# Fitting an antibody Fv to a Streptomyces KTSC domain

The site on this Streptomyces KTSC domain-containing protein poses a mixed chemical problem. Greasy phenylalanines lie beside positively charged side chains and a serine-rich loop, so a binder must bury hydrophobic surface while finding partners for polar groups that lose their water.

Target: MLHEPVRSSNVRSVGYSQAERVLEIAFHGGRLYRYDNVPADVHAALMASSSKGGFLARFIKGRYPYRAISD

Starting Fv: VH: QVQLVQSGAEVVKPGASVKVSCKASGYTSKVNPDHWVRQAPGQGLEWIGSILEIGEMTNYAQKFQGRATLTVDTSISTAYMELSRLRSDDTAVYYCTRENLNDEDEMLVWGKGTTVTVSS VL: DIVMTQTPLSLSVTPGQPASISCKSSQSLQDDFGDDYLSWYLQKPGQSPQSLIYKAKNRYSGVPDRFSGSGSGTDFTLKISRVEAEDVGVYYCGQYMVTPHTFGSGTKVEIK

Folding the sequences together gives this model.
């Protein structure tokens, strides 16, 4: 999945597949998380927010299933 | 600066419903959540719920689930809170607030409140 | 639900003297990156609440620098370095980390 670099103290990059409705978040610490069933509008709201980490914690994590894509 | 203008005071009977409006001056954004908070006379603050139209992000405190309905009409920059089956203990000032998630300081603006009096 | 415990419940202050208000949460308000989702509000007599502090430590635009927030995790403090007559009112802390958002019971600040 292609990722877009972002200006955030917490998030290194964001990837989104509209066809699969899958959101991927790469953190500066090297962790990669995948969130399922995320609408495109929610992805757009995340990209517009000033605090990617806060948006994820408050509006995404509790609403959409997620898992670490650890390696 | 964003200002939130709320609808006027309401006096209603028990069992009725009330719908309070909250219009943002300046601009409207689907990415700016609206929250509703109430304050009963002489009491503290109680969160009712929030709405972010994008992604069907509506949340209610359990106490208000099934009685409160939050909606947004972005075409006129207006949020609404409807509360049904009113009781005397619903008498309070109802505030709207708006987060600005697009701003560096995550500004939270408060409306001036709408007094709802439930009178038997 | 996260319980917010605010102390003291009231505070009587000589003008020009400092004031300090404590707020404790029943769960951590900190995200994975060290940001704390705790805010402070002032409700002046007859007015709606106004925002003072967000993310525990940051003043909203237009808030005087005599207001400062500190703390992390579960323990937070609002300080007013020199209380003025216009600072009279009820101060609330509130958490916005998880729904339902919850508030402290308030601290009434008065001038003696």
């Amino acid at each position: 999945m292609l990722h877009e670099p972002v200006r955030s103290s917490n998030v290194r990059s964001v990837g989104y597949s509209q066809a699969e409705r899958v959101l991927e978040i790469a953190f500066h610490g090297g962790r990669l998380y995948r969130y399922d069933n995320v609408p495109a509008d929610v992805h757009a709201a995340l990209m517009a927010s000033s605090s990617k980490g806060g948006f994820l914690a408050r509006f995404i994590k509790g609403r959409y299933p997620y898992r670490a894509i650890s390696d | 600066q964003v200002q939130l203008v709320q609808s006027g005071a309401e006096v209603v009977k028990p069992g009725a419903s009330v719908k309070v409006s909250c219009k943002a001056s300046g601009y409207t954004s689907k990415v700016n959540p609206d929250h509703w908070v109430r304050q009963a006379p002489g009491q503290g603050l109680e969160w009712i719920g929030s709405i972010l139209e994008i992604g069907e992000m509506t949340n209610y405190a359990q106490k208000f689930q099934g009685r409160a309905t939050l909606t947004v009409d972005t075409s006129i920059s207006t949020a609404y809170m409807e509360l049904s089956r009113l009781r005397s203990d619903d008498t309070a000032v109802y505030y709207c607030t708006r987060e600005n998630l697009n701003d560096e300081d995550e500004m939270l603006v408060w409306g001036k409140g709408t007094t709802v009096t439930v009178s038997s | 639900d996260i319980v917010m415990t605010q102390t003291p419940l009231s505070l009587s202050v000589t003008p020009g003297q400092p004031a300090s208000i404590s707020c404790k949460s029943s769960q951590s308000l900190q995200d994975d990156f060290g940001d704390d989702y705790l805010s402070w509000y002032l409700q002046k007599p007859g007015q709606s609440p106004q925002s003072l502090i967000y993310k525990a430590k940051n003043r909203y635009s237009g808030v005087p620098d005599r207001f400062s927030g500190s703390g992390s995790g579960t323990d937070f403090t609002l300080k007013i370095s020199r209380v003025e007559a216009e600072d009279v009112g009820v101060y609330y802390c509130g958490q916005y980390m998880v729904t339902p958002h919850t508030f402290g019971s308030g601290t009434k600040v008065e001038i003696k």

Every structure and outcome here is computed by structure prediction, and no binding has been measured. Binder residues carry HC (heavy chain) or LC (light chain), and all others belong to the target. Numbering is sequential along each chain. The starting design is the first running best.

## HC G55R, HC E106Q and LC Y96A

What is the verdict on these mutations? Neutral, by prediction.

In CDR-H2, HC Arg55 gains a salt bridge to Asp41 and contact with Pro39, but approaches the like-charged Arg21. HC Gln106 gives up a marginal contact with the serine loop. LC Ala96 loses the tyrosine's packing and backbone hydrogen bond with Arg58, and the HC Glu99 salt bridge to that arginine also goes. Gains and losses may cancel.

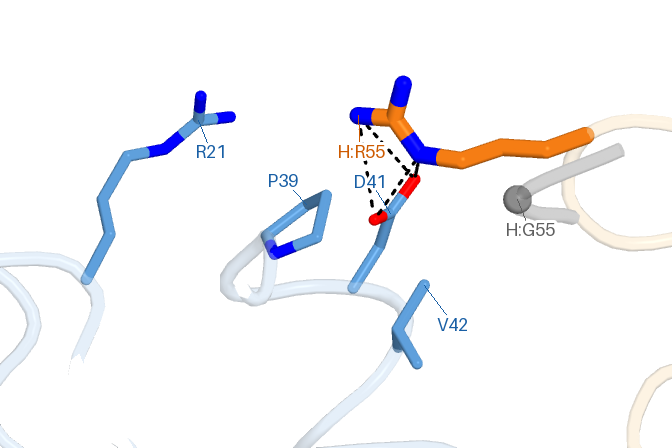
HC G55R near target Arg21, Pro39, Asp41 and Val42, with the old binder overlaid on the new pose (old side chain gray, new orange, target blue). Throughout, dashed lines are the polar contacts of just the one model drawn; the discussion ignores those that don't recur across predictions.

## HC E56L, LC F33W and LC D35E

Could these mutations give the binder a tighter hold? No, a looser hold is predicted.

In the running best, HC Glu56 makes a backbone hydrogen bond with Arg63, LC Phe33 rests against Asn10 and Phe27, and LC Asp35 grazes Asn10. The mutant cannot be placed reliably. Tryptophan might crowd its site, but no mutation is isolated.

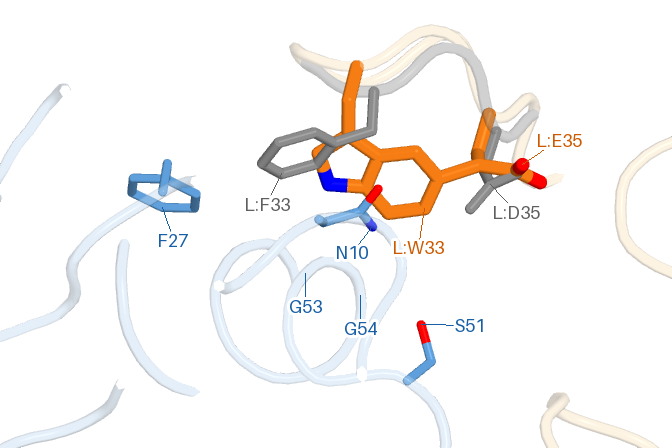
LC F33W and D35E overlaid on the earlier pose, near target Asn10, Phe27 and Gly53.

## LC Y96R

Following this mutation, how does the binder compare with the running best? It is predicted to bind worse.

LC Tyr96, in CDR-L3, lies against Arg58. The mutant's pose is uncertain, but trading an aromatic neighbor for a second positive charge plausibly brings repulsion.

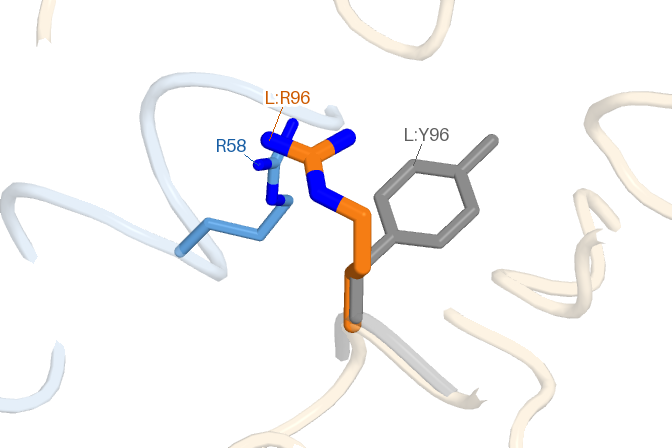
LC Y96R overlaid on the earlier pose, beside target Arg58.

## HC G55A

Is binding diminished in this mutant? Yes, by prediction.

HC Gly55 only brushes Val42, Arg63 and Tyr64, and the alanine mutant has no dependable pose. These faint contacts do not explain the loss, especially as the earlier mutant with arginine here holds level.

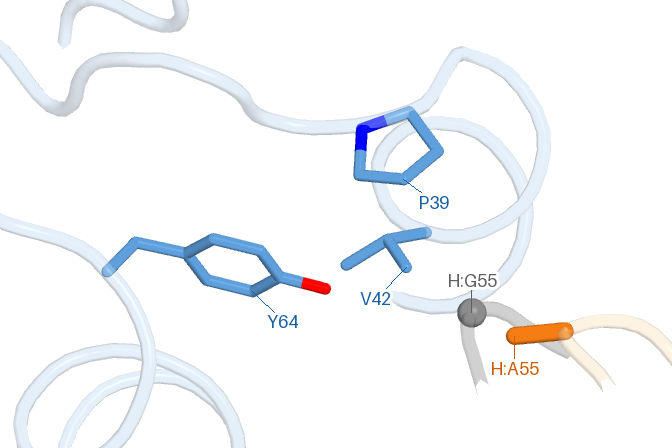
HC G55A overlaid on the earlier pose, near target Pro39, Val42 and Tyr64.

## HC G55R, L101R, N102T and D103F

How do these mutations affect the binder? It probably underperforms the running best.

Arginine returns to CDR-H2 while the tip of CDR-H3 is rewritten. HC Leu101 ordinarily covers Ser49, Phe55 and Phe59, HC Asn102 hydrogen-bonds to the Ala48 backbone, and the backbones of HC Leu101 and HC Asp103 engage Ser50. No trustworthy pose emerges. A charge against the phenylalanines is one possible cause.

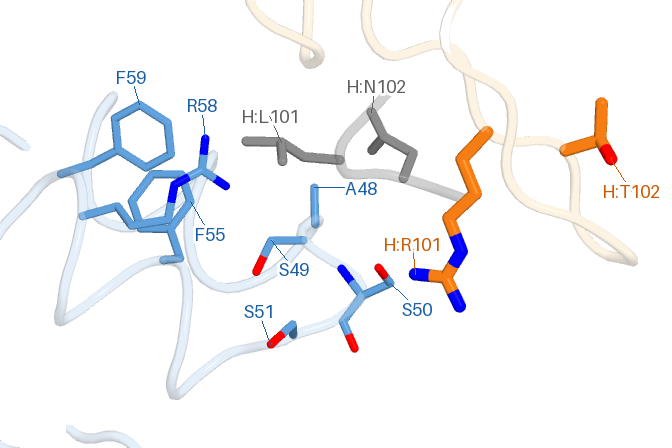
HC L101R and N102T overlaid on the earlier pose, near target Ala48, Ser50, Phe55 and Phe59.

## HC E99A, HC N102S and LC Y96F

Would these mutations compromise the binder's hold? Yes, the prediction makes that likely.

Alanine removes the HC Glu99 carboxylate that pairs with Arg58, serine shortens the HC Asn102 side chain that reaches Ala48, and phenylalanine strips the hydroxyl from LC Tyr96. With the pose unresolved, the lost polar groups share suspicion.

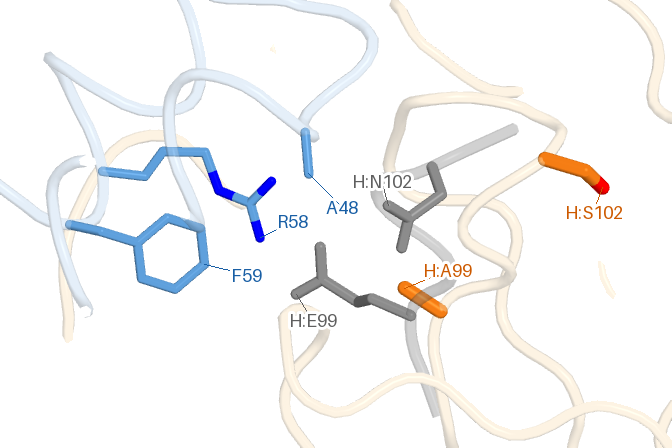
HC N102S and E99A overlaid on the earlier pose, near target Ala48, Arg58 and Phe59.

## HC P33I, HC I54V, HC G55A and LC D35E

What is the verdict here? Beneficial, by prediction, and this mutant becomes the running best.

HC Ile33, in CDR-H1, keeps proline's contact with Phe59. The smaller HC Val54 retains Ala45 but releases Asp41 and Val42, while HC Ala55 now meets Asp41. LC Glu35 has no lasting contact. Elsewhere, HC Asn59 gains a hydrogen bond to Arg63.

Since HC G55A alone is unfavorable, context evidently matters. Trimming its neighbor may make room for the methyl group.

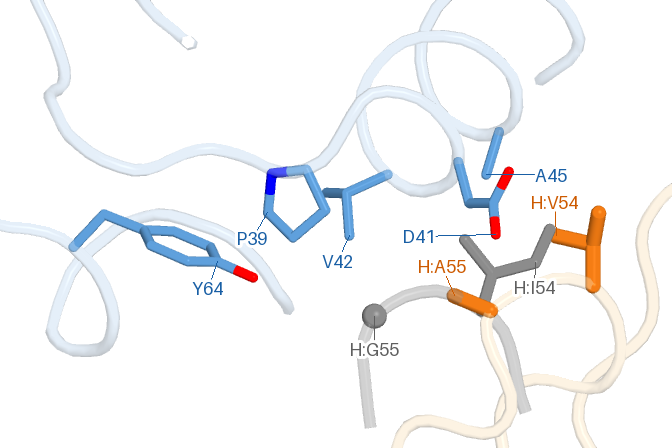
HC I54V and G55A near target Asp41, Val42 and Ala45.

## HC I33Q, HC M57I and LC Y96D

Could these mutations tighten the hold? No, the modelled hold loosens.

HC Gln33 stays against Phe59 and adds a hydrogen bond to Arg58. Branched HC Ile57 keeps Arg63 but loses methionine's reach to Phe59. LC Asp96 hardly meets Arg58 despite its opposite charge. Lost packing may outweigh the new bond.

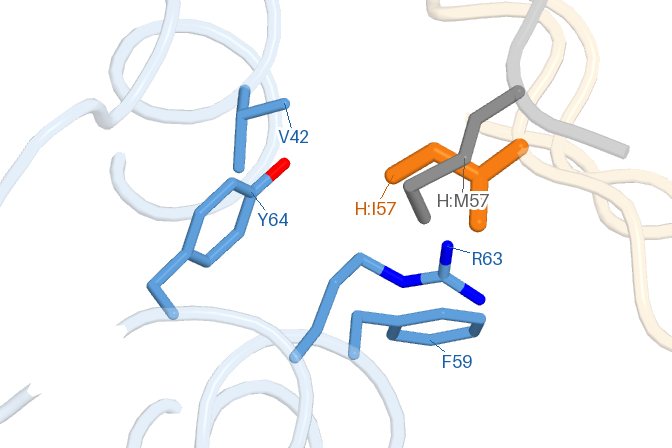
HC M57I near target Val42, Phe59, Arg63 and Tyr64.

## HC L101T, D103Q and E104S

Following these mutations, how does the binder compare with the running best? Its predicted binding is worse.

HC Thr101 touches Ser49, giving up leucine's contacts with Phe55 and Phe59 and its backbone hydrogen bonds with Ser50. HC Gln103 and HC Ser104 replace peripheral acids and contribute little contact. LC Tyr37 and LC Tyr96 also lose their packing against Arg58. Threonine is plausibly too short and polar for the aromatic patch, though it is not tested alone.

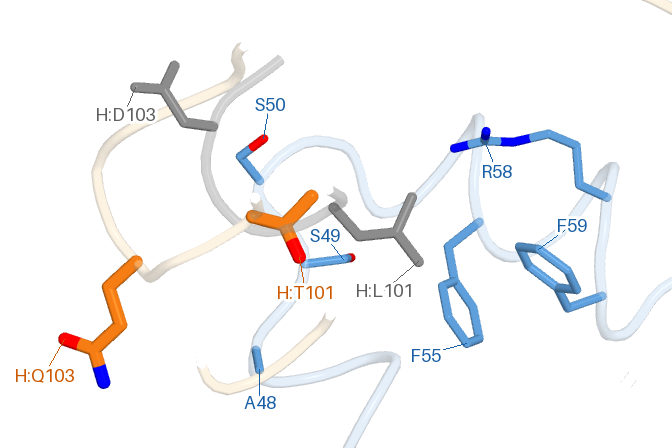
HC L101T and D103Q near target Ala48, Ser50, Phe55 and Phe59.

## LC Y37M

Is binding diminished in this mutant? No, it is predicted to be greatly enhanced, and the mutation is carried forward.

In CDR-L1, LC Tyr37 contacts Gly54 and Arg58, whereas LC Met37 keeps only Gly54. The interface rearranges around it. HC Leu52 gains Phe59, HC Asn59 hydrogen-bonds to the Arg58 backbone, and HC Glu106 bonds to Ser50. LC Phe33 leaves Asn10 and Phe27 for a site around Ser8 and Val11.

Glycine leaves the target's backbone exposed, and a slim, flexible methionine may settle against it better than a rigid ring.

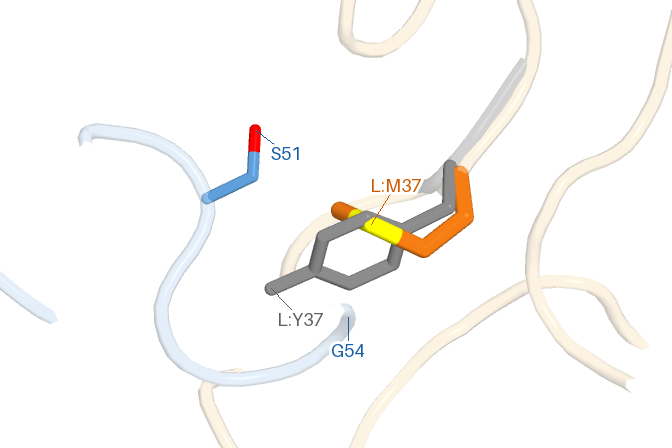
LC Y37M near target Ser51 and Gly54, with the old binder overlaid on the new pose.

## HC E99D, HC L101M and LC F33I

How do these mutations affect the binder? It probably falls far below the running best.

Each looks conservative, yet each alters an established contact. HC Glu99 pairs with Arg58, HC Leu101 covers Ser49 and Phe55, and LC Phe33 nestles among Ser8, Val11, Lys52 and Gly53. The mutant finds no convincing pose. Aspartate may fall short, or isoleucine may fill the ring's space poorly.

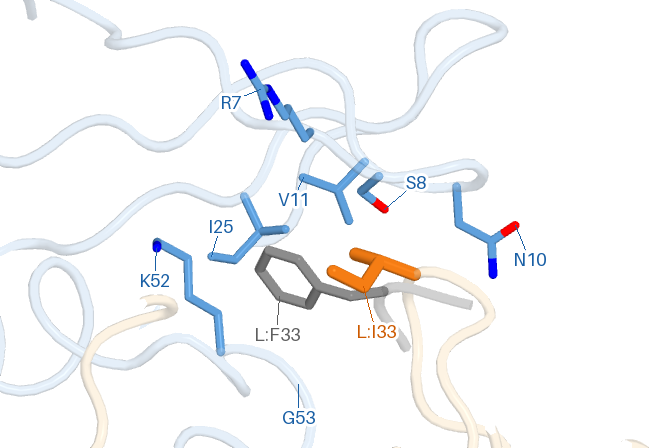
LC F33I overlaid on the earlier pose, near target Ser8, Val11, Lys52 and Gly53.

## HC S50T, L101F and N102R

Would these mutations compromise the hold? Unlikely; the predicted hold is similar, and the running best stands.

HC Thr50, a methyl group larger than serine, now rests against Phe59. HC Phe101 keeps Ser49 but exchanges Phe55 for Ser50. HC Arg102 has no stable partner, replacing an asparagine that is only marginally engaged here. Packing seems to be redistributed without net gain.

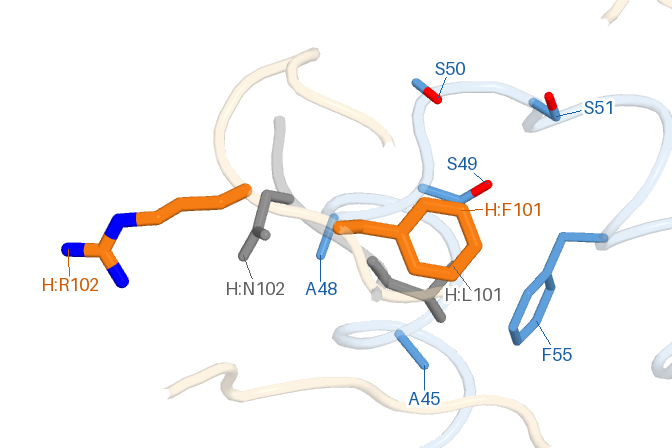
HC L101F and N102R near target Ala48, Ser49, Ser50 and Phe55.

## HC V31L, HC T58S and LC M97L

What is the verdict on this trio? Beneficial, by prediction, giving a new running best.

The mutated residues' own contacts do not explain it. HC Leu31 loses valine's contact with Ala45 and just skims Ala48, HC Ser58 preserves a backbone hydrogen bond with Arg63, and LC Leu97 draws back from Ala57. The benefit may be indirect. HC Asn102 regains its bond to the Ala48 backbone, and the HC Glu104 backbone bonds to Ser50 as HC Glu106 lets go.

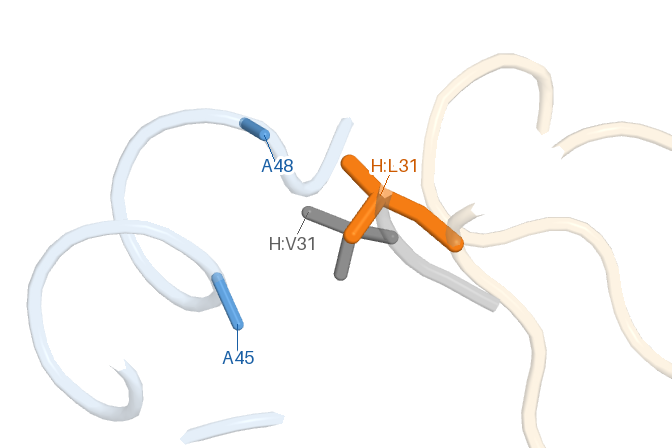
HC V31L near target Ala45 and Ala48.

## HC L31Y, HC L52I, HC N102Y and LC D32E

Could these mutations tighten the hold? No, a far looser hold is predicted.

HC Tyr31 spreads across Ala44, Ala45 and Ala48, and HC Ile52 retains both Phe55 and Phe59. HC Tyr102, however, swaps the Ala48 hydrogen bond for packing. LC Glu32 keeps aspartate's Lys61 salt bridge and contacts with Asn10 and Phe27, but loses Leu56. The added bulk apparently fails to compensate, though these contacts hardly explain so large a drop.

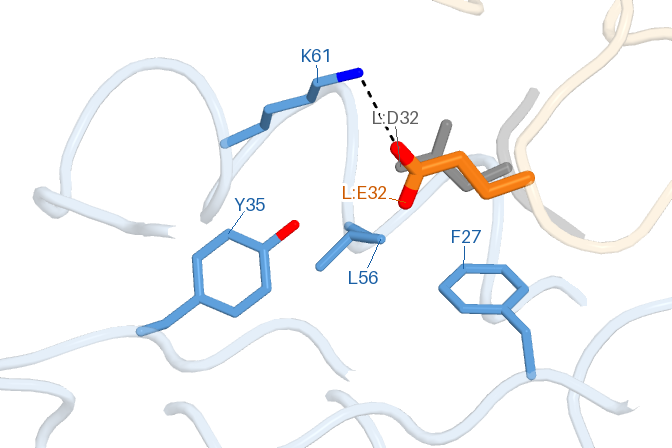
LC D32E near target Phe27, Tyr35, Leu56 and Lys61.

## HC V54L, HC N102A and LC D32E

Following these mutations, how does the binder compare with the running best? It is expected to bind worse.

HC Leu54 gains packing against Ala44 and Ala45, but HC Ala102 cannot make asparagine's hydrogen bond. LC Glu32 still pairs with Lys61 while losing Asn10, Phe27 and Leu56, and neighboring LC Phe33 releases Ser8. The longer acid may displace CDR-L1, although both mutants carrying it also lack HC Asn102.

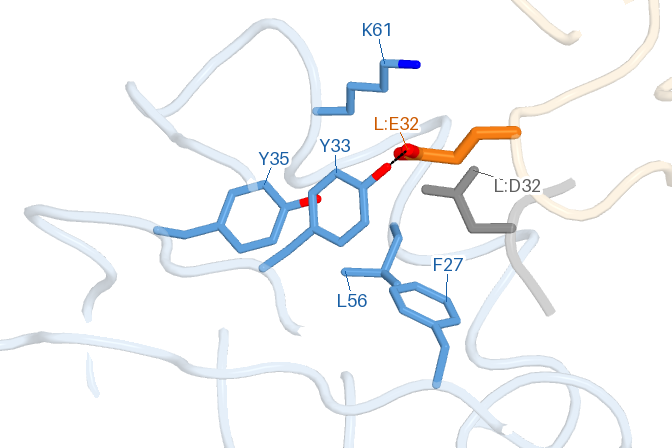
LC D32E near target Phe27, Tyr33, Tyr35, Leu56 and Lys61.

## HC N59V, LC D32R and LC E35G

Is binding diminished in this mutant? Yes, sharply, according to the prediction.

Valine lacks the amide with which HC Asn59 bonds to Arg63 and the Arg58 backbone. LC Arg32 reverses the charge that pairs with Lys61, and LC Gly35 replaces a glutamate only fleetingly near Ser51. No reliable pose is found, so lost hydrogen bonds and repulsion remain plausible but unseparated causes.

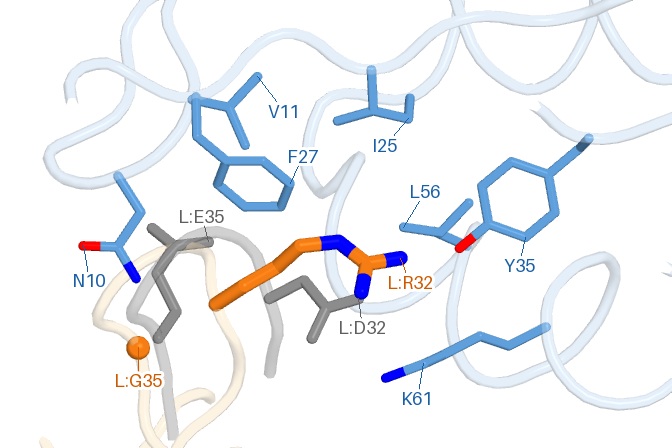
LC D32R and E35G overlaid on the earlier pose, near target Asn10, Phe27, Leu56 and Lys61.

## What this target wants from a binder

The overall best carries HC V31L, P33I, I54V, G55A and T58S with LC D35E, Y37M and M97L. It is predicted to bind far better than the start, with a confidently modelled interface.

Final Fv: VH: QVQLVQSGAEVVKPGASVKVSCKASGYTSKLNIDHWVRQAPGQGLEWIGSILEVAEMSNYAQKFQGRATLTVDTSISTAYMELSRLRSDDTAVYYCTRENLNDEDEMLVWGKGTTVTVSS VL: DIVMTQTPLSLSVTPGQPASISCKSSQSLQDDFGEDMLSWYLQKPGQSPQSLIYKAKNRYSGVPDRFSGSGSGTDFTLKISRVEAEDVGVYYCGQYLVTPHTFGSGTKVEIK

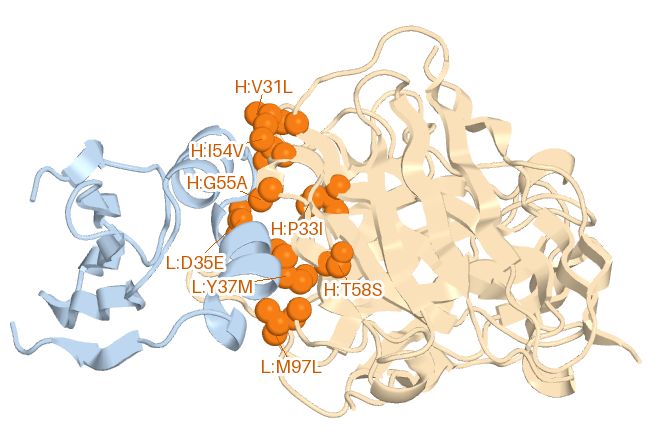
The whole final complex, with the target pale blue, the binder pale orange and side chains that differ from the start as orange spheres.

The predictions favor hydrophobic cover for Phe55 and Phe59, supplied by HC Ile33, HC Leu52, HC Met57 and HC Leu101. On the light-chain side, they favor flexible LC Met37 against Gly54, the only gain traced to a single mutation, and the LC Phe33 ring near Val11 and Gly53.

Around this packing, they favor acids of suitable reach, with HC Glu99 for Arg58 and LC Asp32 for Lys61, and aromatic LC Tyr96 alongside Arg58. The amides of HC Asn59 and HC Asn102 serve Arg63 and the target's backbone, while the CDR-H3 backbone holds Ser50.

They disfavor positive charge facing Arg58 or Lys61, polar replacements for HC Leu101, and extra bulk along the alanine-rich helix at the expense of hydrogen bonds. Most of these preferences come from combined mutations, so they remain inferences about the individual positions.